# Variants of a minibinder against a Synechococcales nucleotidyltransferase

The target was a nucleotidyltransferase from Synechococcales.

Target sequence: MPGSSLIPAAGVAPVAHRSDVLDRLTTDASTLRGMGLARCAVFGSFARDQAIHPESDVDLLVSFQPGRKDFDAYLELVDHLETILARRVDLVTTEGLSRHLAASVLAEALDVALGA

Starting binder sequence: SRYRFPEEFVLILVEGKENGEFTEKQKKYVREQIKKYLGIDLTDEEFEEMLQSTISKDRIRRLLR

Computed backbone of the complex, before any changes:
């Protein structure tokens, strides 16, 4: 039973901590794979679990399955992720990650288990 | 955020899809931004198909937030 029968109407609460992000993404893993996602990692303030504010974006580093990456798929994925996390999402592909930021992003990135 | 597409990119893409026309300069710019931010190096055919797609302009506009 979801507790929703006793919970006031409202949307999904915004993720507030690192564990919230990891748990929601892990729970949604089959849908994310179905949308073409091969890899997903959290970086930024949610990966550090520090300095998270009401306006903080969730920073995600992703890779698509072969043949699944295109602009439509990117837009659909952003919409979906913002829905399940209830926050704005900065969705960065491994190929689009700038050289200036790659070292810091990769050093703090936390992989999400998508069902290996 | 510094990982988001520039506002100019979004506005050019939305306006061009709405009007059904893109200048060659606009096409070059849009193509360069898709390659820069997503790492996608589209063929000419794939790029023209993307420009003519039925993607909701509203979904593209949400990138501005």
């Amino acid at each position: 039973m979801p507790g929703s029968s006793l919970i006031p109407a409202a949307g999904v609460a915004p993720v507030a901590h690192r564990s919230d992000v990891l748990d929601r993404l892990t729970t949604d893993a089959s849908t994310l794979r179905g949308m073409g996602l091969a890899r997903c990692a959290v970086f930024g303030s949610f990966a550090r679990d520090q300095a998270i504010h009401p306006e903080s974006d969730v920073d995600l580093l992703v890779s698509f399955q072969p043949g699944r990456k295109d602009f439509d798929a990117y837009l659909e994925l952003v919409d979906h992720l913002e829905t399940i996390l209830a926050r704005r999402v900065d969705l960065v592909t491994t190929e689009g990650l700038s050289r200036h930021l790659a070292a810091s992003v990769l050093a703090e990135a936390l992989d999400v288990a998508l069902g290996a | 955020s510094r990982y988001r597409f520039p506002e100019e990119f979004v506005l050019i893409l939305v306006e061009g899809k709405e009007n059904g026309e893109f200048t060659e300069k606009q096409k070059k710019y849009v193509r360069e931004q898709i390659k820069k931010y997503l790492g996608i190096d589209l063929t000419d055919e794939e790029f023209e198909e993307m420009l003519q797609s039925t993607i909701s302009k509203d979904r593209i506009r949400r990138l501005l937030r």

All structures and binding effects here were predicted by computation, and experiments might show otherwise.

1. The binder replacement p.Arg62Val removed a helix 4 arginine that formed a salt bridge with target Asp79. It was predicted to diminish binding, so the starting design remained the incumbent. The variant could not be placed reliably on the target, perhaps because uncharged valine could not preserve that bridge.

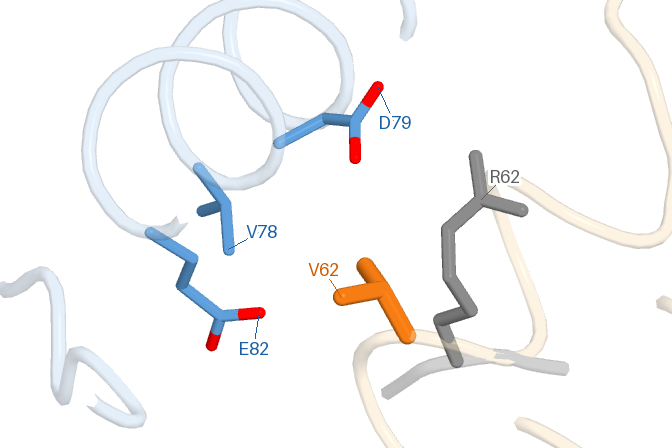
Binder p.Arg62Val, with the old side chain gray, the new one orange, and target Val78, Asp79 and Glu82 blue. Only one of the repeated predictions is pictured each time, with dashes for its possible hydrogen bonds; some don't hold up in repeat predictions, and the text doesn't count them.

2. This variant paired p.Arg4Asn with p.Gly39Gln, both in loops. Binder Arg4 had formed salt bridges with target Asp57 and Asp90, near the like-charged Arg88, while binder Gly39 grazed target Lys69 and Glu95. Predicted binding diminished sharply, and both were discarded. No dependable binding geometry emerged, and neither replacement could be blamed individually.

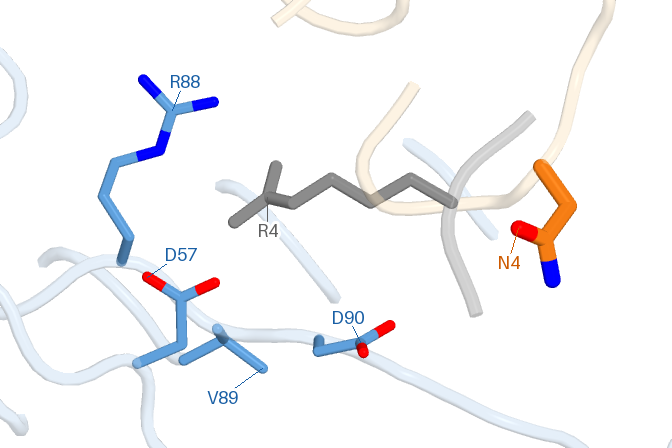
Binder p.Arg4Asn beside target Asp57, Arg88, Val89 and Asp90.

3. In the binder's opening loop, p.Arg2Ile changed a residue lying against target Leu101, and p.Phe5Leu changed one nestled against target Phe71 and Tyr74. Together they were predicted to diminish binding greatly, and the incumbent stayed. The variant's placement was uncertain, but lost aromatic packing was a plausible cause.

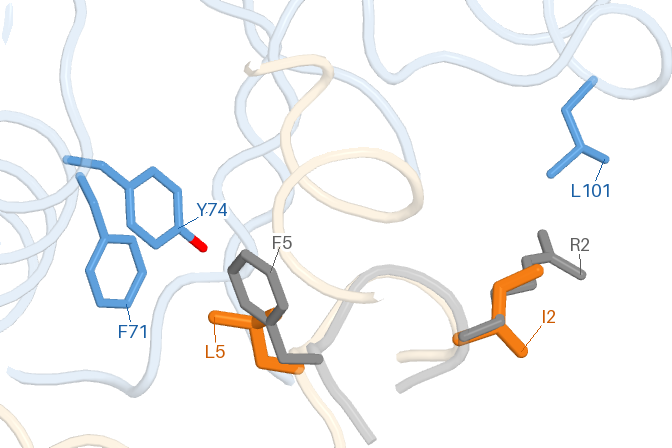
Binder p.Phe5Leu and p.Arg2Ile with target Phe71, Tyr74 and Leu101.

4. The replacement p.Leu42Tyr altered a binder loop residue that had no consistent target contact. It was predicted to boost binding greatly, and this variant became the incumbent. Tyr42 rested against target Asp70 and hydrogen-bonded to the backbone of target Phe71. Binder Ile34 and Ile60 now also met that phenylalanine, and at target Asp72 a hydrogen bond from binder Ser56 replaced packing by binder Ile55. Tyrosine's longer reach and hydroxyl probably anchored the loop, helping the surrounding helices settle.

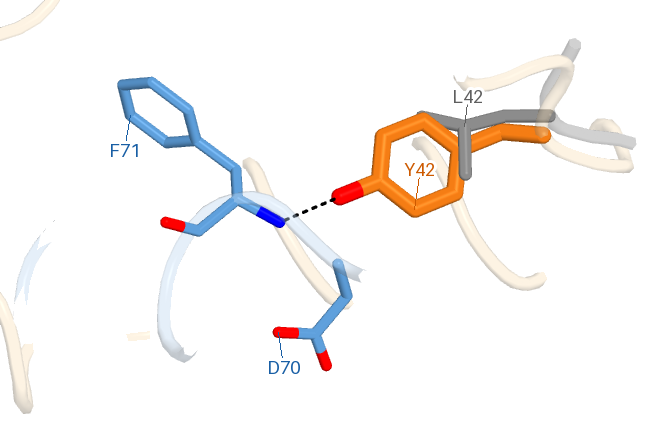
Binder p.Leu42Tyr beside target Asp70 and Phe71.

5. Next came p.Ser56Thr in helix 3, where serine hydrogen-bonded to target Asp72, and p.Leu63Val in helix 4, where leucine touched target Leu75. Predicted binding hardly moved, and neither was kept. Binder Thr56 and Ile60 lost their steady contacts, but Val63 met target Leu75, Val78 and Asp79. Binder Ile55 and Leu64 also reached target Leu75, so gains may have offset losses.

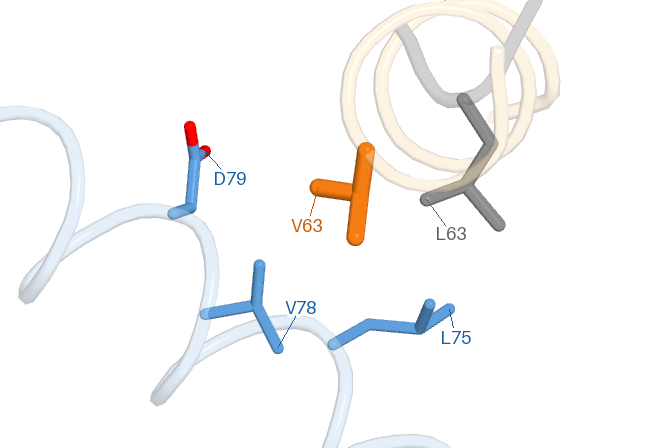
Binder p.Leu63Val with target Leu75, Val78 and Asp79.

6. At the binder's C-terminus, p.Arg65Glu reversed the charge of a residue whose backbone hydrogen-bonded to target Arg88. Binding was predicted to stay about level, leaving the incumbent in place. Glu65 kept the bond, presumably because a backbone interaction needs no particular side chain.

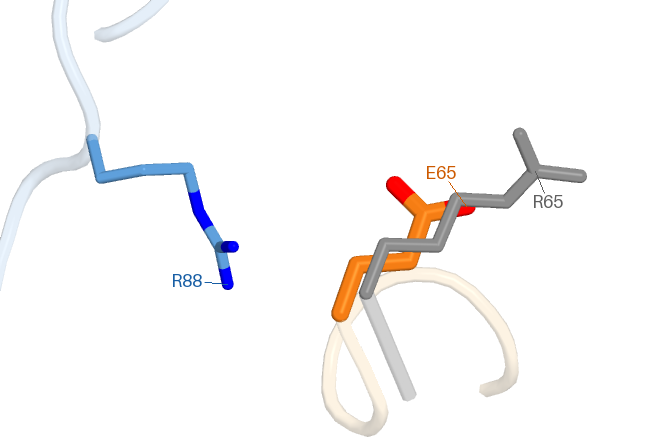
Binder p.Arg65Glu beside target Arg88.

7. In helix 2, p.Gln33Asn shortened a binder side chain with no lasting target contact. This left predicted binding essentially unchanged and was not adopted. Asn33 also stayed clear of the target, which likely explained the indifference.

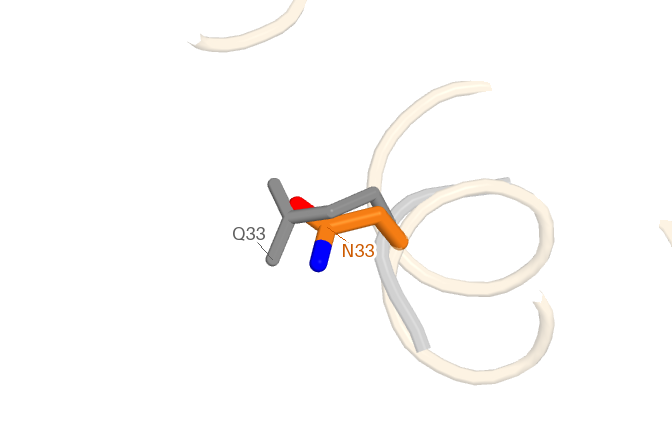
Binder p.Gln33Asn, with no target residue near enough to draw.

8. The replacements p.Ile34Val in helix 2 and p.Met50Asn in helix 3 changed binder residues that both pressed against target Phe71. The pair was predicted to diminish binding severely and was dropped. Val34 lost steady contact, Asn50 only brushed target Asp70, Phe71 and Asp72, and binder Ile60 also left the ring. Shorter or more polar side chains probably opened the hydrophobic enclosure around that phenylalanine.

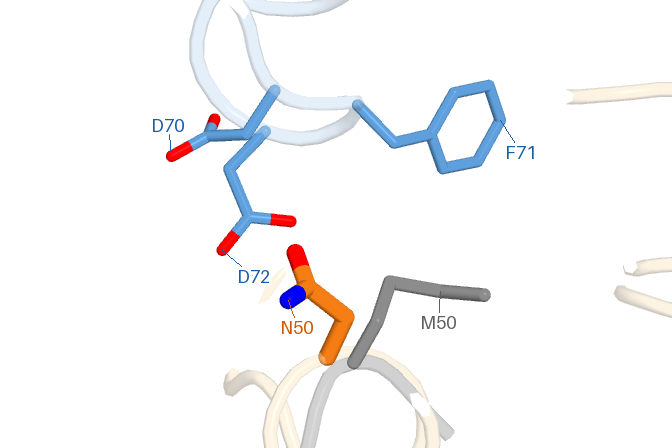
Binder p.Met50Asn with target Asp70, Phe71 and Asp72.

9. With p.Ile60Met, a flexible side chain replaced a branched one in helix 4 that touched target Phe71 and Leu75. Modelled binding diminished, so isoleucine stayed. Met60 kept the same partners, while at target Asp72 binder Ser56 lost its hydrogen bond and binder Ile55 moved in. These contacts did not clearly explain the decline.

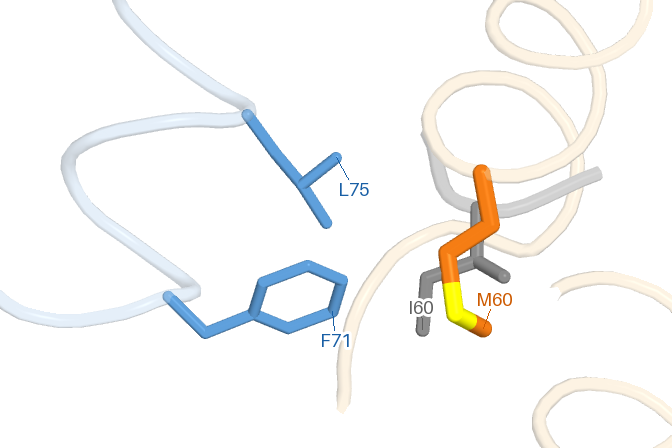
Binder p.Ile60Met beside target Phe71 and Leu75.

10. This variant combined p.Arg2Pro, at the loop contact with target Leu101, and p.Arg62Val, at the salt bridge to target Asp79. The combination was predicted to boost binding and became the incumbent, retaining Tyr42. Pro2 still touched target Leu101, and Val62 lay against target Val78 and Asp79. Binder Arg65 gained salt bridges to target Asp79 and Glu82, and binder Arg4 hydrogen-bonded to the backbone of target Val89. Binder Ser56 and Ile60 let go of target Asp72 and Phe71, respectively. Proline may have stiffened the loop while Arg65 took over the charge pairing. Valine alone had fared poorly in variant 1, but that design also lacked Tyr42, so neither replacement could take sole credit.

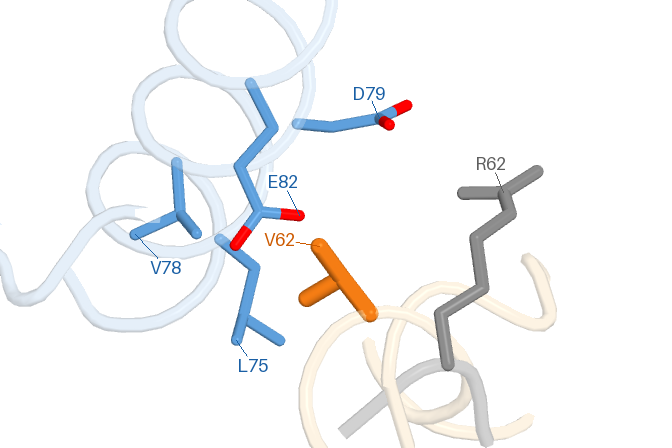
Binder p.Arg62Val with target Leu75, Val78, Asp79 and Glu82.

11. The replacement p.Phe5Tyr added a hydroxyl to the ring touching target Phe71 and Tyr74, while p.Ser53Ile removed a helix 3 hydroxyl bonded to target Asp72. Predicted binding diminished steeply, and the incumbent stood. No trustworthy complex was obtained; burying a polar group, losing the hydrogen bond, or both might have been responsible.

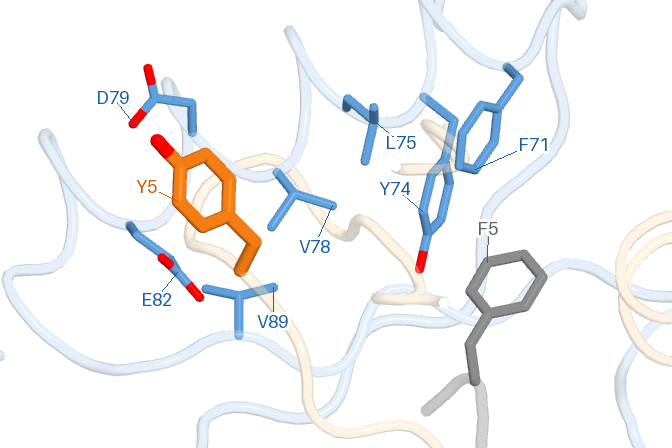
Binder p.Phe5Tyr, overlaid on the incumbent's pose, with target Phe71, Tyr74, Leu75, Val78, Asp79, Glu82 and Val89.

12. In helix 4, p.Arg59Lys exchanged an arginine that formed salt bridges with target Asp72 and Glu76 and leaned on target Leu75. It was predicted to diminish binding greatly and was set aside. The variant had no reliable placement. Positive charge alone seemed insufficient, perhaps because lysine lacks the broad guanidinium group that lets arginine span neighbouring carboxylates.

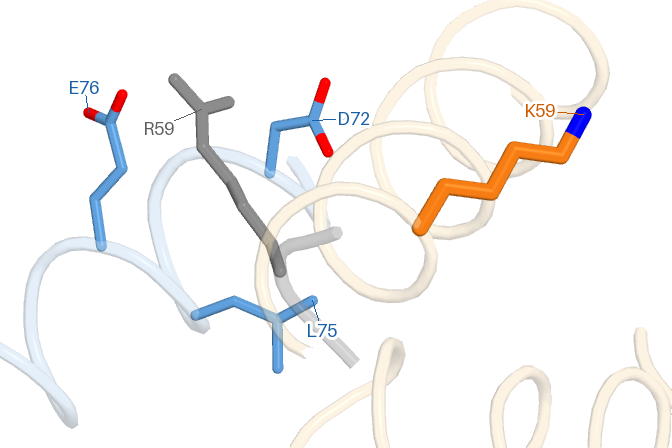
Binder p.Arg59Lys, overlaid on the incumbent's pose, with target Asp72, Leu75 and Glu76.

13. The loop replacement p.Arg4Thr removed an arginine that now paired with target Glu82 and Asp90 and bonded to the backbone of target Val89. Little change in binding was predicted, and the incumbent was retained. Thr4 kept only the packing against target Asp90, while binder Arg65 traded its salt bridges for contact with target Arg88. Those charge pairs apparently added little net benefit, possibly because water competed for them.

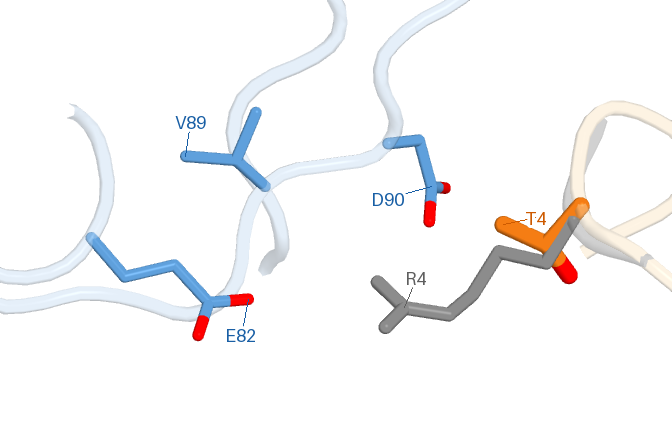
Binder p.Arg4Thr beside target Glu82, Val89 and Asp90.

14. Here p.Arg4Asn changed the same arginine, alongside p.Tyr3Ile, which removed a ring lying against target Phe43, Asp90, Val92 and Leu101. Computed binding diminished drastically, and neither went forward. The binder's position was unresolved. Since threonine had been tolerated at position 4, losing the ring was a reasonable suspect, although asparagine had also featured in variant 2 and might itself have been harmful.

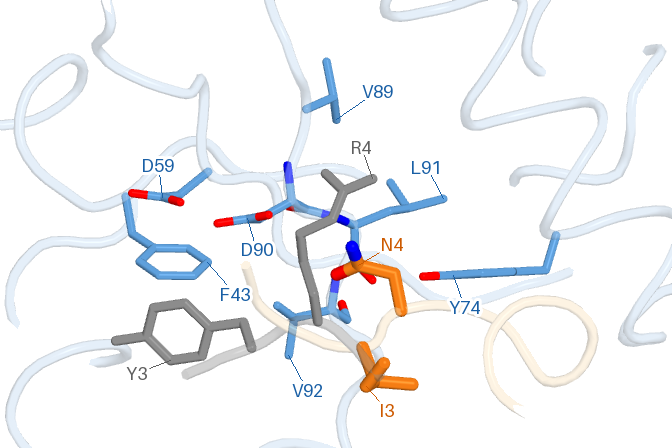
Binder p.Arg4Asn and p.Tyr3Ile, overlaid on the incumbent's pose, with target Phe43, Asp59, Tyr74, Val89, Asp90, Leu91 and Val92.

15. This variant carried p.Lys36Asn in helix 2, where lysine skimmed target Glu95 and Gly96, and p.Gly39Glu, where the loop glycine grazed target Lys69 and Glu95. Binding was predicted to diminish, so both were left behind. Asn36 brushed only target Gly96, while Glu39 hydrogen-bonded through its backbone to target Lys69 and lay against target Glu95. Removing a positive charge and adding a negative one near that glutamate may have outweighed the new bond.

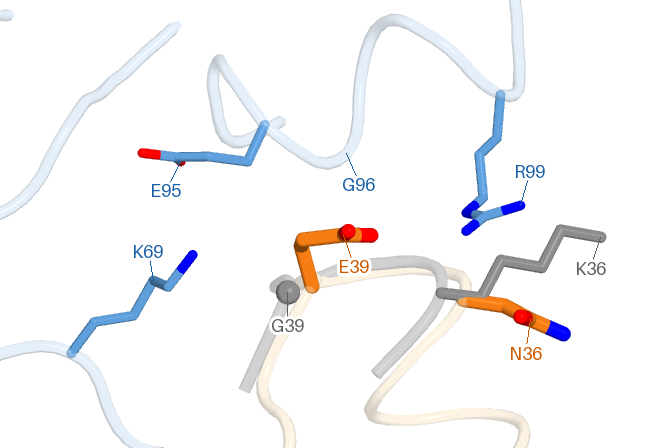
Binder p.Gly39Glu and p.Lys36Asn with target Lys69, Glu95, Gly96 and Arg99.

16. The replacements p.Phe5Arg and p.Thr54Glu changed the loop ring beside target Phe71 and Tyr74 and a helix 3 threonine that also touched target Phe71. They strongly diminished predicted binding and were rejected. No convincing arrangement emerged, plausibly because charges are costly to bury around a nonpolar ring.

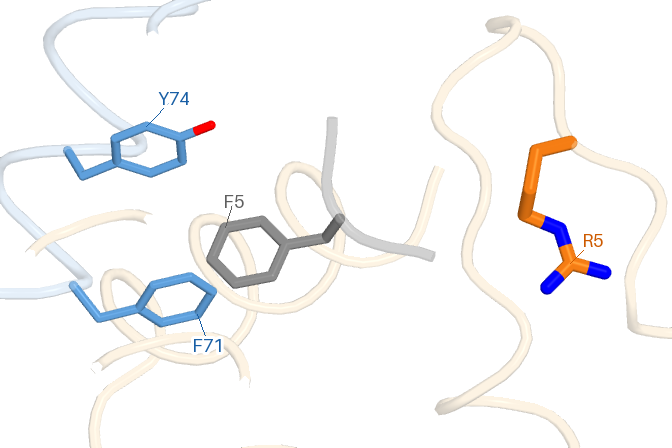
Binder p.Phe5Arg, overlaid on the incumbent's pose, with target Phe71 and Tyr74.

17. With p.Phe5Val, the same aromatic contact was altered, while p.Ile40Glu changed a loop residue resting on target Lys69 and Asp70. The pair was predicted to diminish binding heavily, and the incumbent held. The new contacts were uncertain, but valine may have left a cavity, and glutamate may have repelled target Asp70.

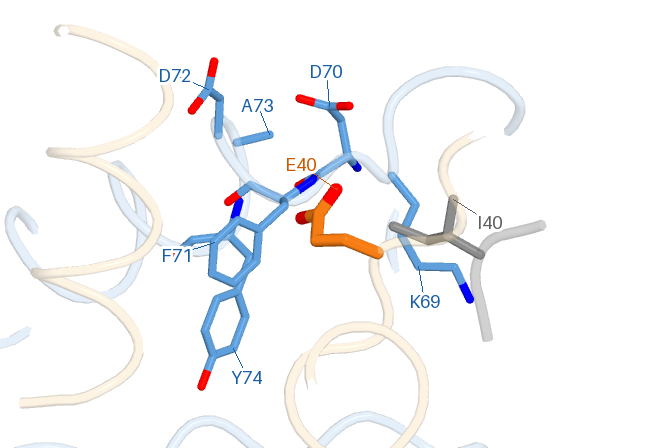
Binder p.Ile40Glu, overlaid on the incumbent's pose, with target Lys69, Asp70, Phe71, Asp72, Ala73 and Tyr74.

Variant 10 ranked best overall. It carried p.Arg2Pro, p.Leu42Tyr and p.Arg62Val, had a confidently modelled interface, and was predicted to bind far better than the starting design.

Final binder sequence: SPYRFPEEFVLILVEGKENGEFTEKQKKYVREQIKKYLGIDYTDEEFEEMLQSTISKDRIRVLLR

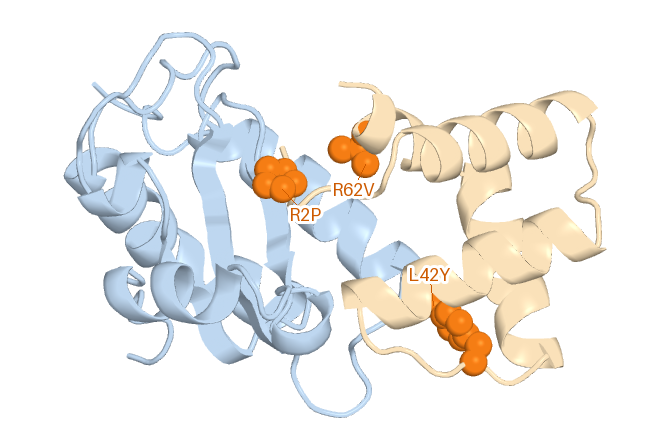
The final complex, with the target pale blue, the binder pale orange, and the side chains from p.Arg2Pro, p.Leu42Tyr and p.Arg62Val as orange spheres.

The predictions favored a largely hydrophobic enclosure for target Phe71, built from binder Phe5, Phe9, Leu13, Ile34, Leu38, Met50 and Thr54. The clearest individual preferences in the binder were tyrosine at 42, hydrogen-bonding to the target's Asp70 and Phe71 backbone, and arginine at 59, spanning target Asp72 and Glu76. Isoleucine was preferred to methionine at 60. Evidence from paired replacements supported binder Pro2 together with Val62, phenylalanine at 5, and tyrosine at 3 against target Phe43, Val92 and Leu101.

Binder positions 33 and 65 tolerated the replacements tried, and position 4 accepted threonine. The predictions argued against shrinking the enclosure or making it more polar, treating lysine as equivalent to arginine at 59, and, more tentatively, placing acidic side chains beside target Asp70 or Glu95.